A nanobody against a Serratia Lar family protein

The target is a Lar family restriction alleviation protein from Serratia: MANSELKPCPFCGGKSTPPENVALYYNPQVWETRCKKCQLIMRGKTKKSLIEAWNRRTSDNEAHHEE

The starting design is a 126-residue nanobody: QVQLQESGGGLVQAGGSLRLSCAASERSFSISIVGWFRQGPGKEREFAAAINWSSGRTYYADSVKGRFTISRDNDKNTVYLQMNSLKPDDTAVYYCAANVRYYDRSSGLEMYDIYWGQGTQVTVSS

The predicted pose of the binder on its target:
Amino acid sequence: MANSELKPCPFCGGKSTPPENVALYYNPQVWETRCKKCQLIMRGKTKKSLIEAWNRRTSDNEAHHEE
Amino acid sequence: QVQLQESGGGLVQAGGSLRLSCAASERSFSISIVGWFRQGPGKEREFAAAINWSSGRTYYADSVKGRFTISRDNDKNTVYLQMNSLKPDDTAVYYCAANVRYYDRSSGLEMYDIYWGQGTQVTVSS
Repeated sequence: MANSELKPCPFCGGKSTPPENVALYYNPQVWETRCKKCQLIMRGKTKKSLIEAWNRRTSDNEAHHEE
Repeated sequence: QVQLQESGGGLVQAGGSLRLSCAASERSFSISIVGWFRQGPGKEREFAAAINWSSGRTYYADSVKGRFTISRDNDKNTVYLQMNSLKPDDTAVYYCAANVRYYDRSSGLEMYDIYWGQGTQVTVSS
């Protein structure tokens, strides 16, 4: 059921819904995935950016945490 | 926009206890779930505990279950992590993170994202 491109939920490790475009009637597009277990929700403006944000688990050399 | 501030880290001997705090700048109704994560030296960031803000349901990694307790204080917009029976392997930077909801004008929809704190160091000596 979970998209093979999505890792387990970053909060609880549960399965997520497949990425879905939730703004089909509007521009710009909005993509969503949600943890079925803990209800964590993430949205992105592209499918790719959503998947990348959901899957981020490490501090790599190119990660920047600017506040 | 949510800002998260962790506190309560420090140096403690094995078998000891610490309580971490994570204070959020937004009111609780804009937060859906808060979690604690940790990253040990040379390791990937890993899940430790989470709490669903509205229901109060809690989730724990197996490595901390029975030793750590996550809780919330809705009036203070604060989440706590009580860490008991600490081991040297618990040494890590501990981050809180929140799943937040905000309005995005460009899409006309509520967006959901994860905001991370800066981290607090916990060091457990043998």

Residues are numbered sequentially along each chain, without an antibody numbering scheme. All structures and binding outcomes here are predictions from modeling, not measurements.

The binder's CDR3 lies along the target strand running from Gln39 to Gly44, hydrogen bonding to Ile41 and Arg43, and also reaches the target's Val30 and Lys45. Binder residues Ile33, Phe37, Phe47, Ala97 and Ile114 gather around the target's loop residue Phe11, while Tyr59 in CDR2 meets the target's Cys12, Lys37 and Cys38. This is the first working design, and each mutant is built on and compared with the working design of the moment.

Mutant 1. G35V and A97I enlarge two small binder residues: Gly35 in CDR1 grazes target Phe11, and Ala97 in CDR3 rests against it. The prediction is that this mutant binds worse. No reliable pose emerges, and one or both branched side chains may crowd the ring.

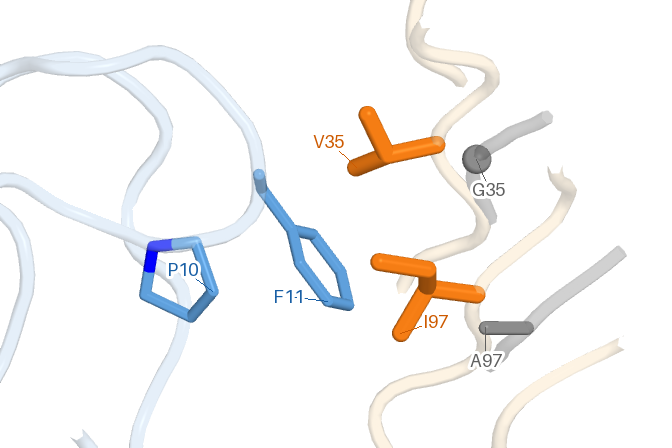
G35V and A97I near target Pro10 and Phe11, with old side chains gray, new ones orange and target residues blue. Only one of the repeated predictions is pictured each time, with dashes for its possible hydrogen bonds; the text follows the consensus of the predictions, so the two can differ.

Mutant 2. S106L and I114A alter CDR3, where Ser106 hydrogen bonds to target Lys45 and Ile114 contacts target Phe11, Leu40 and Met42. The mutant shows poorer predicted binding. Its placement is uncertain. Losing hydrophobic cover at 114 is a plausible cause, though the two mutations are not separated.

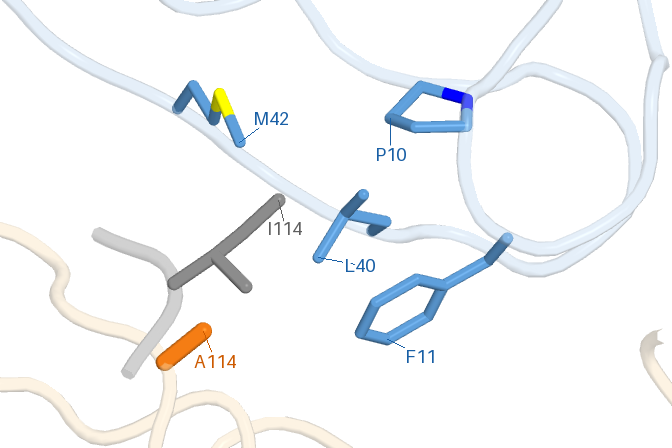
I114A beside target Pro10, Phe11, Leu40 and Met42.

Mutant 3. Y112G removes a CDR3 ring that lies on target Ile41, Met42 and Arg43, at a position that pairs backbone to backbone with Arg43. Carrying it, the binder forms a weaker modeled interaction than the working design. The model finds no dependable pose. Glycine probably gives up the packing and loosens the paired backbone.

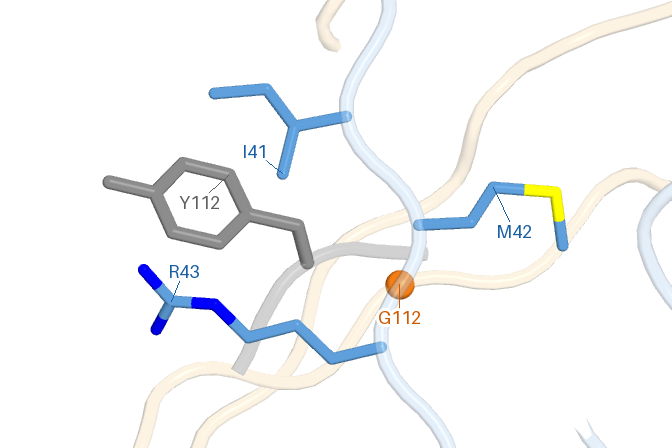
Y112G beside target Ile41, Met42 and Arg43.

Mutant 4. G35K puts a long, charged side chain where the binder's glycine just brushes target Phe11. By prediction, this is a far poorer binder. It has no trustworthy pose, which suggests there is neither room nor a charge partner for lysine here.

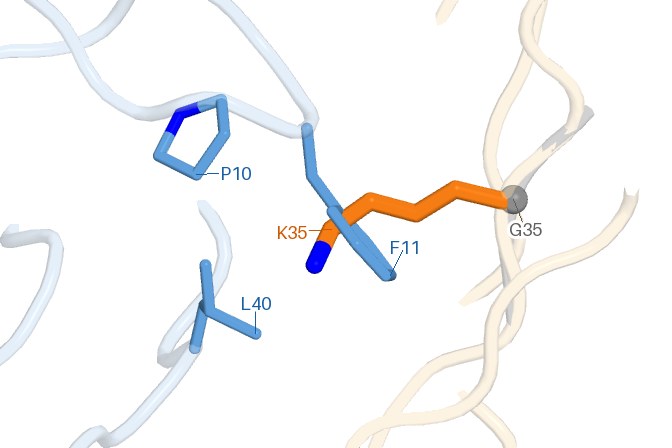
G35K, overlaid on the earlier pose, near target Pro10, Phe11 and Leu40.

Mutant 5. N99L replaces a CDR3 asparagine that touches target Leu40 and hydrogen bonds to the backbone of Ile41. The binder bearing it is predicted to underperform the working design by a wide margin. No settled pose results. Leucine is similar in size but lacks the amide, so it likely leaves a target backbone group unpaired.

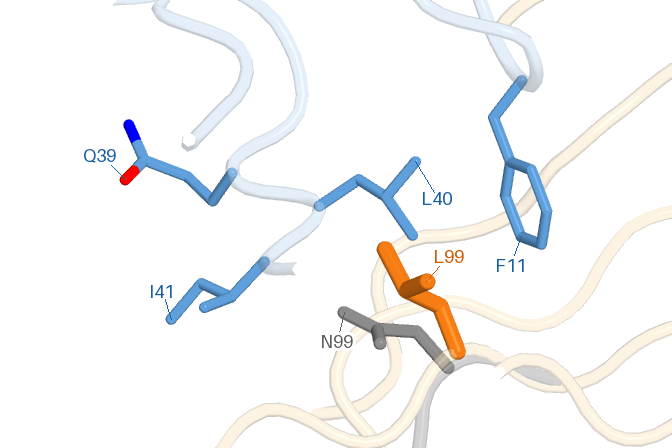
N99L, overlaid on the earlier pose, near target Gln39, Leu40 and Ile41.

Mutant 6. I33F, G35N and Y59I come together. Binder Ile33 contacts target Phe11, Cys38 and Leu40, and Gly35 skims Phe11. Binder Tyr59 lies on target Cys12, Lys37 and Cys38 and bonds to the Lys37 backbone. The computed verdict is much worse binding. The pose is unresolved, and any of the three could be responsible, though filling position 35 again fits the crowding idea.

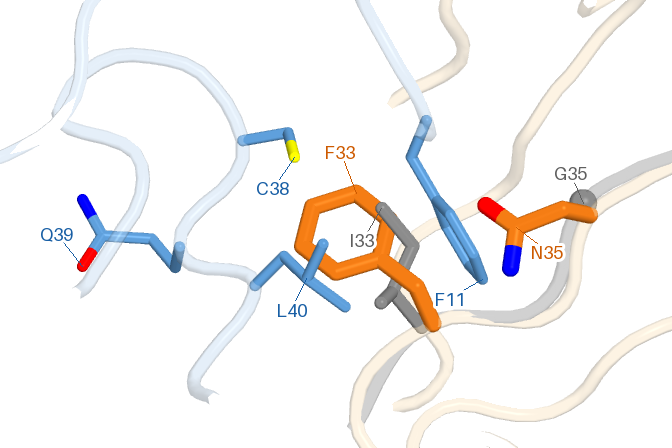
I33F and G35N, overlaid on the earlier pose, near target Phe11, Cys38 and Leu40.

Mutant 7. S107L, L109W and Y112L all fall in CDR3. Ser107 lightly touches target Tyr26, Pro28 and Val30, Leu109 sits on target Ala23 and Val30, and Tyr112 lines the target strand. Predicted binding is essentially unchanged. Leu107 reaches target Pro28 and Lys45, Trp109 adds Val22, and Leu112 keeps the backbone pairing but loses Met42. The binder's Tyr59 also leaves Cys12 and its Ser106 releases Lys45, so gains and losses may cancel.

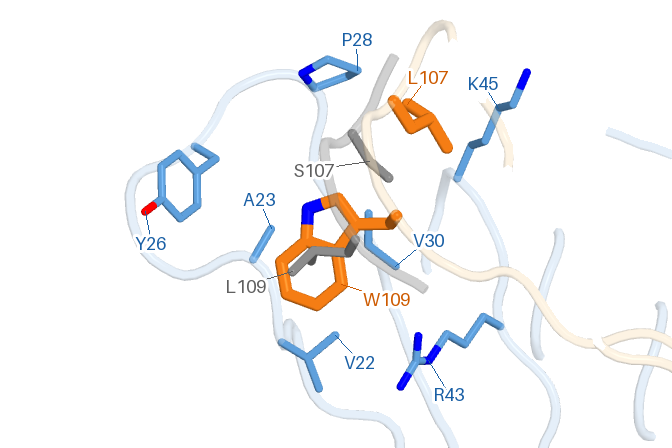
S107L and L109W near target Val22, Ala23, Pro28, Val30 and Lys45.

Mutant 8. S106P, S107T and E110D change the binder's Ser106, bonded to target Lys45, the loosely engaged Ser107, and Glu110, whose backbone bonds to target Arg43. The modeled interaction about matches that of the working design. Pro106 only grazes target Pro28, Thr107 meets Val30, and Asp110 retains the backbone bond. The Ser106 hydrogen bond looks dispensable, pointing toward I114A in mutant 2.

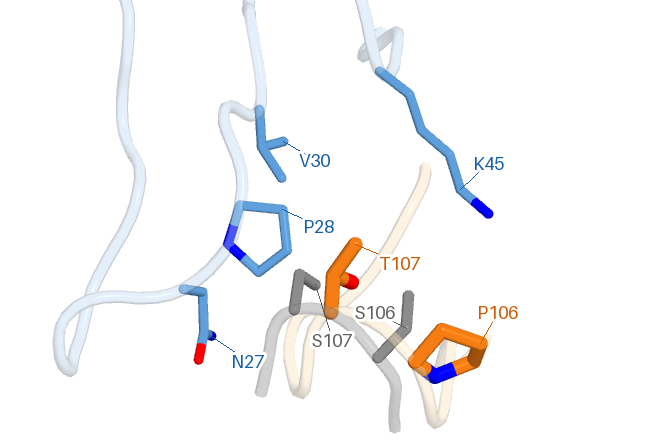
S106P and S107T near target Asn27, Pro28, Val30 and Lys45.

Mutant 9. Y59H and Y112F swap the binder's rings at the target's Lys37 loop and on its Ile41 to Arg43 stretch. The pair is predicted to be on par with the working design. His59 keeps the packing without the hydrogen bond, and Phe112 holds target Ile41 and Arg43 but not Met42. Neither tyrosine hydroxyl seems essential.

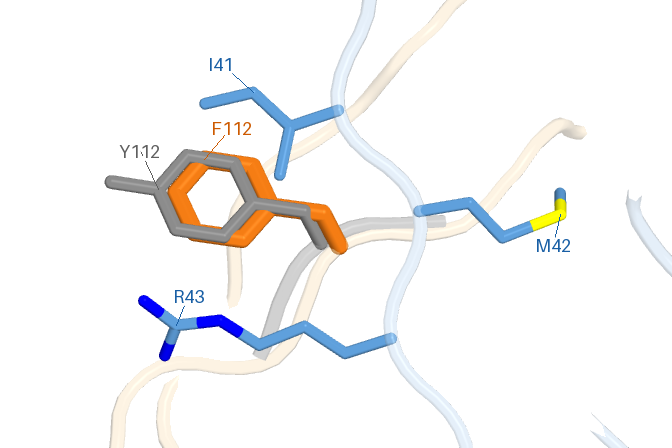
Y112F beside target Ile41, Met42 and Arg43.

Mutant 10. S107V replaces the CDR3 serine that skims target Tyr26, Pro28 and Val30. The binder bearing it outperforms the working design in the model. Val107 packs against target Pro28, Val30 and Lys45, although binder Tyr59 loses its hydrogen bond. A compact nonpolar group seems to suit this patch; leucine and threonine each reached only part of it, alongside other mutations. This mutant becomes the working design.

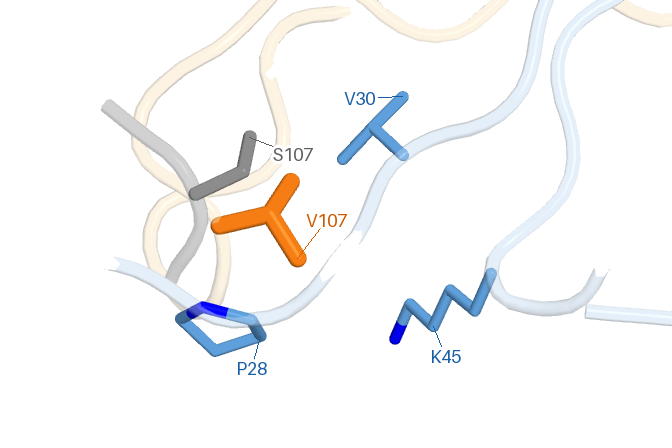
S107V among target Pro28, Val30 and Lys45.

Mutant 11. L109A trims the CDR3 leucine lying on target Ala23 and Val30. The prediction is that it binds about the same. Ala109 barely reaches target Leu24 and Val30. Binder Val107 trades its Val30 contact for a backbone bond to target Asn27, and binder Asp104 loses its salt bridge to Lys45. The loop appears able to readjust, and the mutation is not kept.

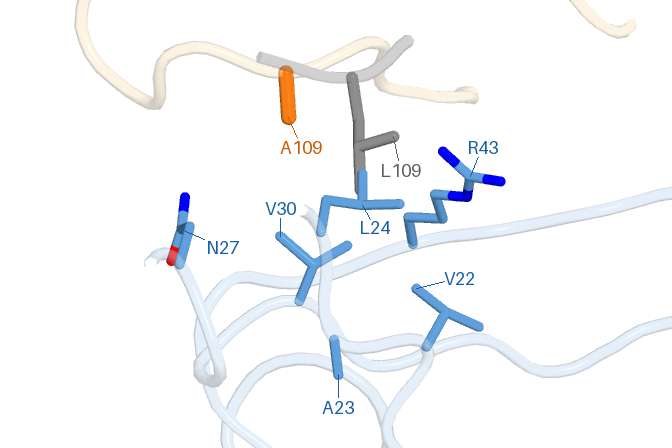
L109A near target Ala23, Leu24, Asn27 and Val30.

Mutant 12. A97K lengthens the binder alanine that rests on target Phe11. The mutant shows poorer computed binding. Lys97 still contacts the ring, so contacts alone do not explain the drop. Together with mutant 1, it suggests that this site prefers a small side chain.

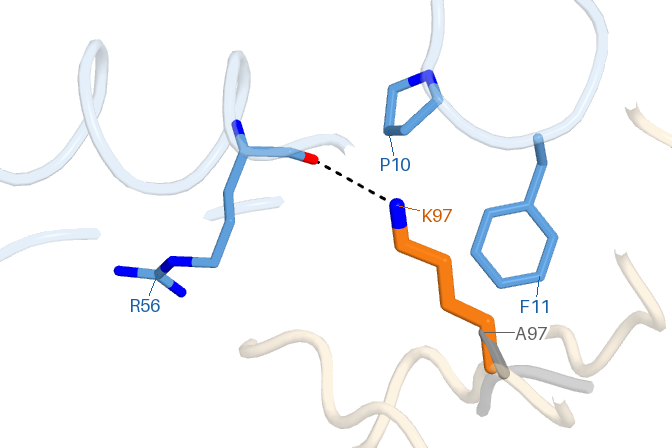
A97K near target Pro10, Phe11 and Arg56.

Mutant 13. N52H changes a CDR2 asparagine with no lasting target contact. Carrying it, the binder forms a predicted interaction comparable to the working design's. His52 only brushes target Cys38 and Gln39, probably too lightly to matter, and is not retained.

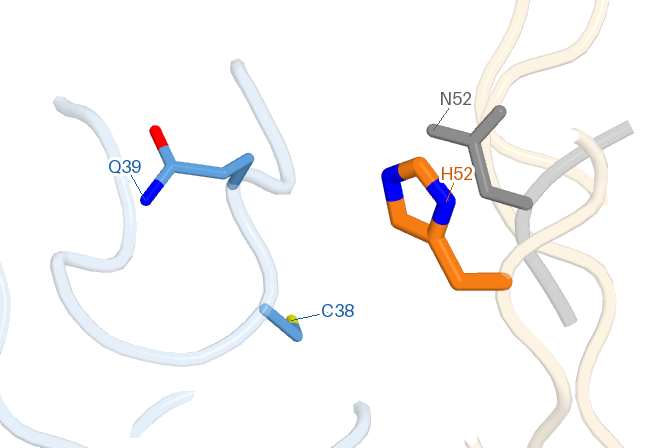
N52H near target Cys38 and Gln39.

Mutant 14. I114L exchanges isomers where CDR3 covers target Phe11, Leu40 and Met42. The modeled result is level with the working design. Leu114 loses Leu40 but keeps the other two, which apparently suffices. Isoleucine stays.

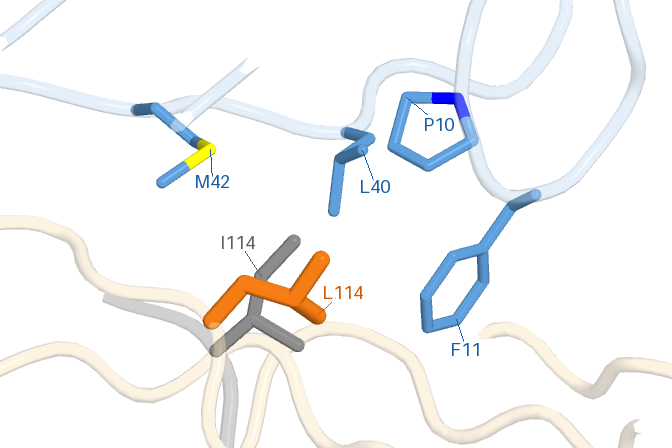
I114L beside target Phe11, Leu40 and Met42.

Mutant 15. I33L, L109A and E110I alter the binder's contacts with target Phe11, Cys38 and Leu40, with Ala23 and Val30, and with Arg43, respectively. The binder bearing them is predicted to outperform the working design. Leu33 keeps the same partners, Ala109 meets target Tyr26, and Ile110 preserves the backbone bond. Binder Asp104 and Ser106 both release target Lys45, and Val107 leaves Val30. These contacts do not account for the gain. L109A was neutral alone, but credit cannot be assigned further, and all three enter the working design.

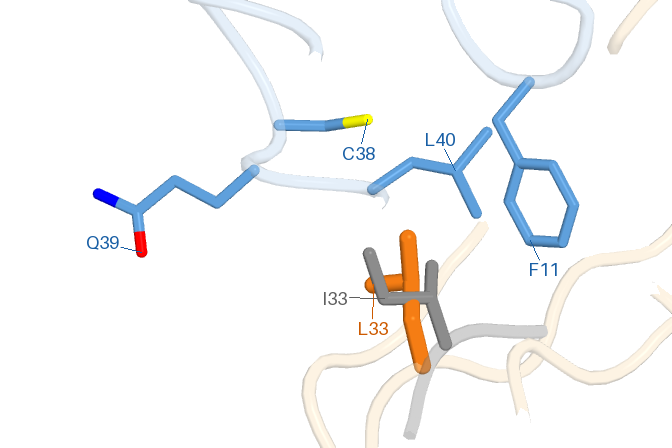
I33L near target Phe11, Cys38 and Leu40.

Mutant 16. A98P and N99T change CDR3 neighbors: Ala98 grazes target Phe11, and Asn99 touches target Leu40 and bonds to the Ile41 backbone. The computed verdict is far worse binding. No credible pose is found. Threonine may be too short to replace the amide, and proline may also distort the base of the loop.

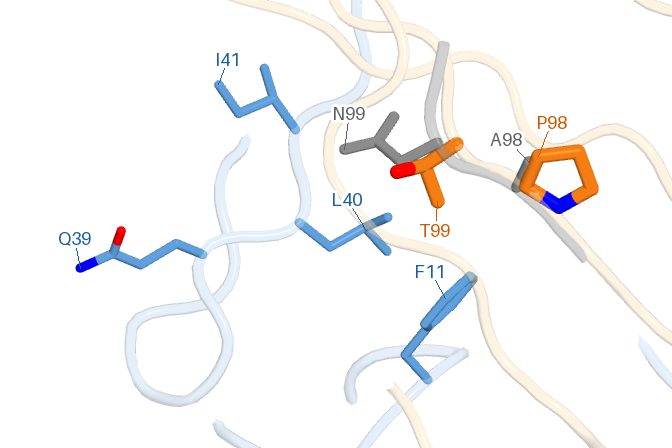
A98P and N99T, overlaid on the earlier pose, near target Phe11, Leu40 and Ile41.

Mutant 17. A50L and N52H modify CDR2, where Ala50 just reaches target Phe11 and Asn52 has no steady partner. The mutant shows better predicted binding. Leu50 lightly touches target Phe11, Cys12 and Cys38. His52 packs against target Cys38 and Gln39 and bonds to the Cys38 backbone, while binder Tyr59 leaves Cys38. Since N52H alone was neutral on an earlier design, leucine may help seat the histidine. Both join the working design.

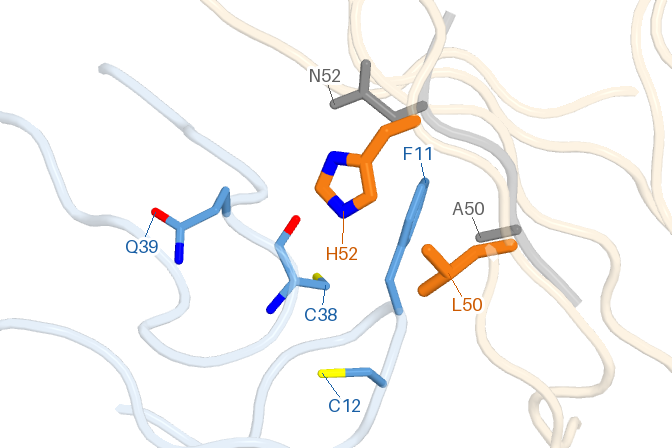
A50L and N52H near target Phe11, Cys12, Cys38 and Gln39.

Mutant 18. S32I in CDR1 accompanies D113G and Y115R in CDR3. Of the old residues, only Asp113 touches the target, faintly, at Ile41 and Met42. Carrying these mutations, the binder forms a stronger modeled interaction than the working design. Ile32 and Gly113 graze target Ile41, and Arg115 makes no stable contact, so the contacts leave the gain unexplained. All three are kept.

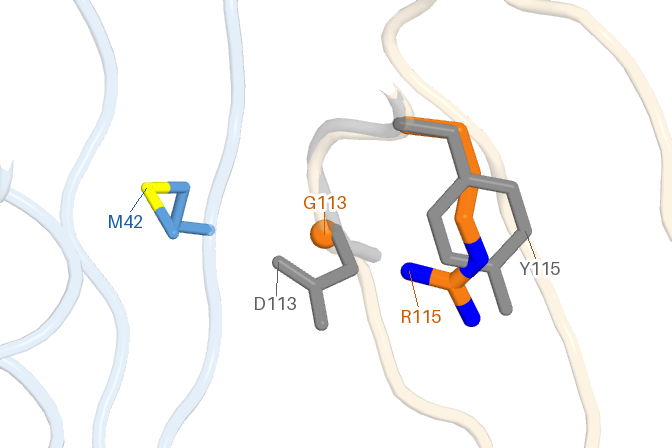
D113G and Y115R near target Met42.

Mutant 18 is the best design overall, with a confidently modeled interface and far better predicted binding than the start. It carries S32I, I33L, A50L, N52H, S107V, L109A, E110I, D113G and Y115R.

Its sequence is: QVQLQESGGGLVQAGGSLRLSCAASERSFSIILVGWFRQGPGKEREFAALIHWSSGRTYYADSVKGRFTISRDNDKNTVYLQMNSLKPDDTAVYYCAANVRYYDRSVGAIMYGIRWGQGTQVTVSS

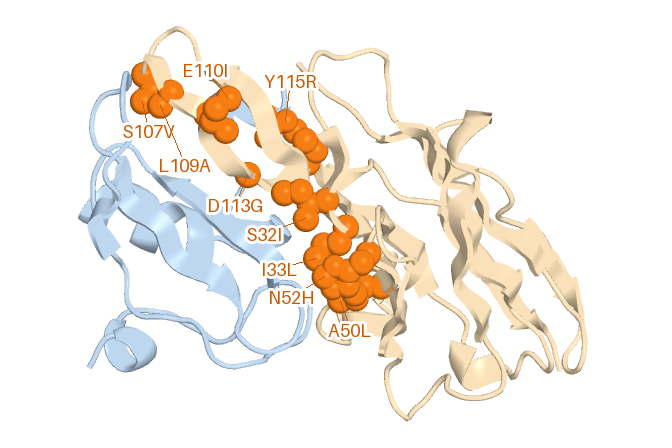
The final complex, with the target pale blue, the binder pale orange and side chains that differ from the start as orange spheres.

The predictions favor a close hydrophobic enclosure of target Phe11, supplied by binder Leu33, Phe37, Phe47 and Ile114, with Gly35 and Ala97 left small. Along the target strand, they favor Asn99 bonding to Ile41, backbone bonds from binder positions 110 and 112 to Arg43, Met111 against Val30, Arg43 and Gly44, and a sizable aromatic or aliphatic side chain at 112. At target Cys38, they favor binder Leu50 together with His52. Valine at binder position 107 helped when introduced, though it is not among the final model's main contacts, while position 109 and the polar links to target Lys45 appear flexible. The changes they disfavor are adding bulk or charge at binder positions 35 and 97, replacing Asn99, and stripping the side chain from 112 or, less certainly, 114.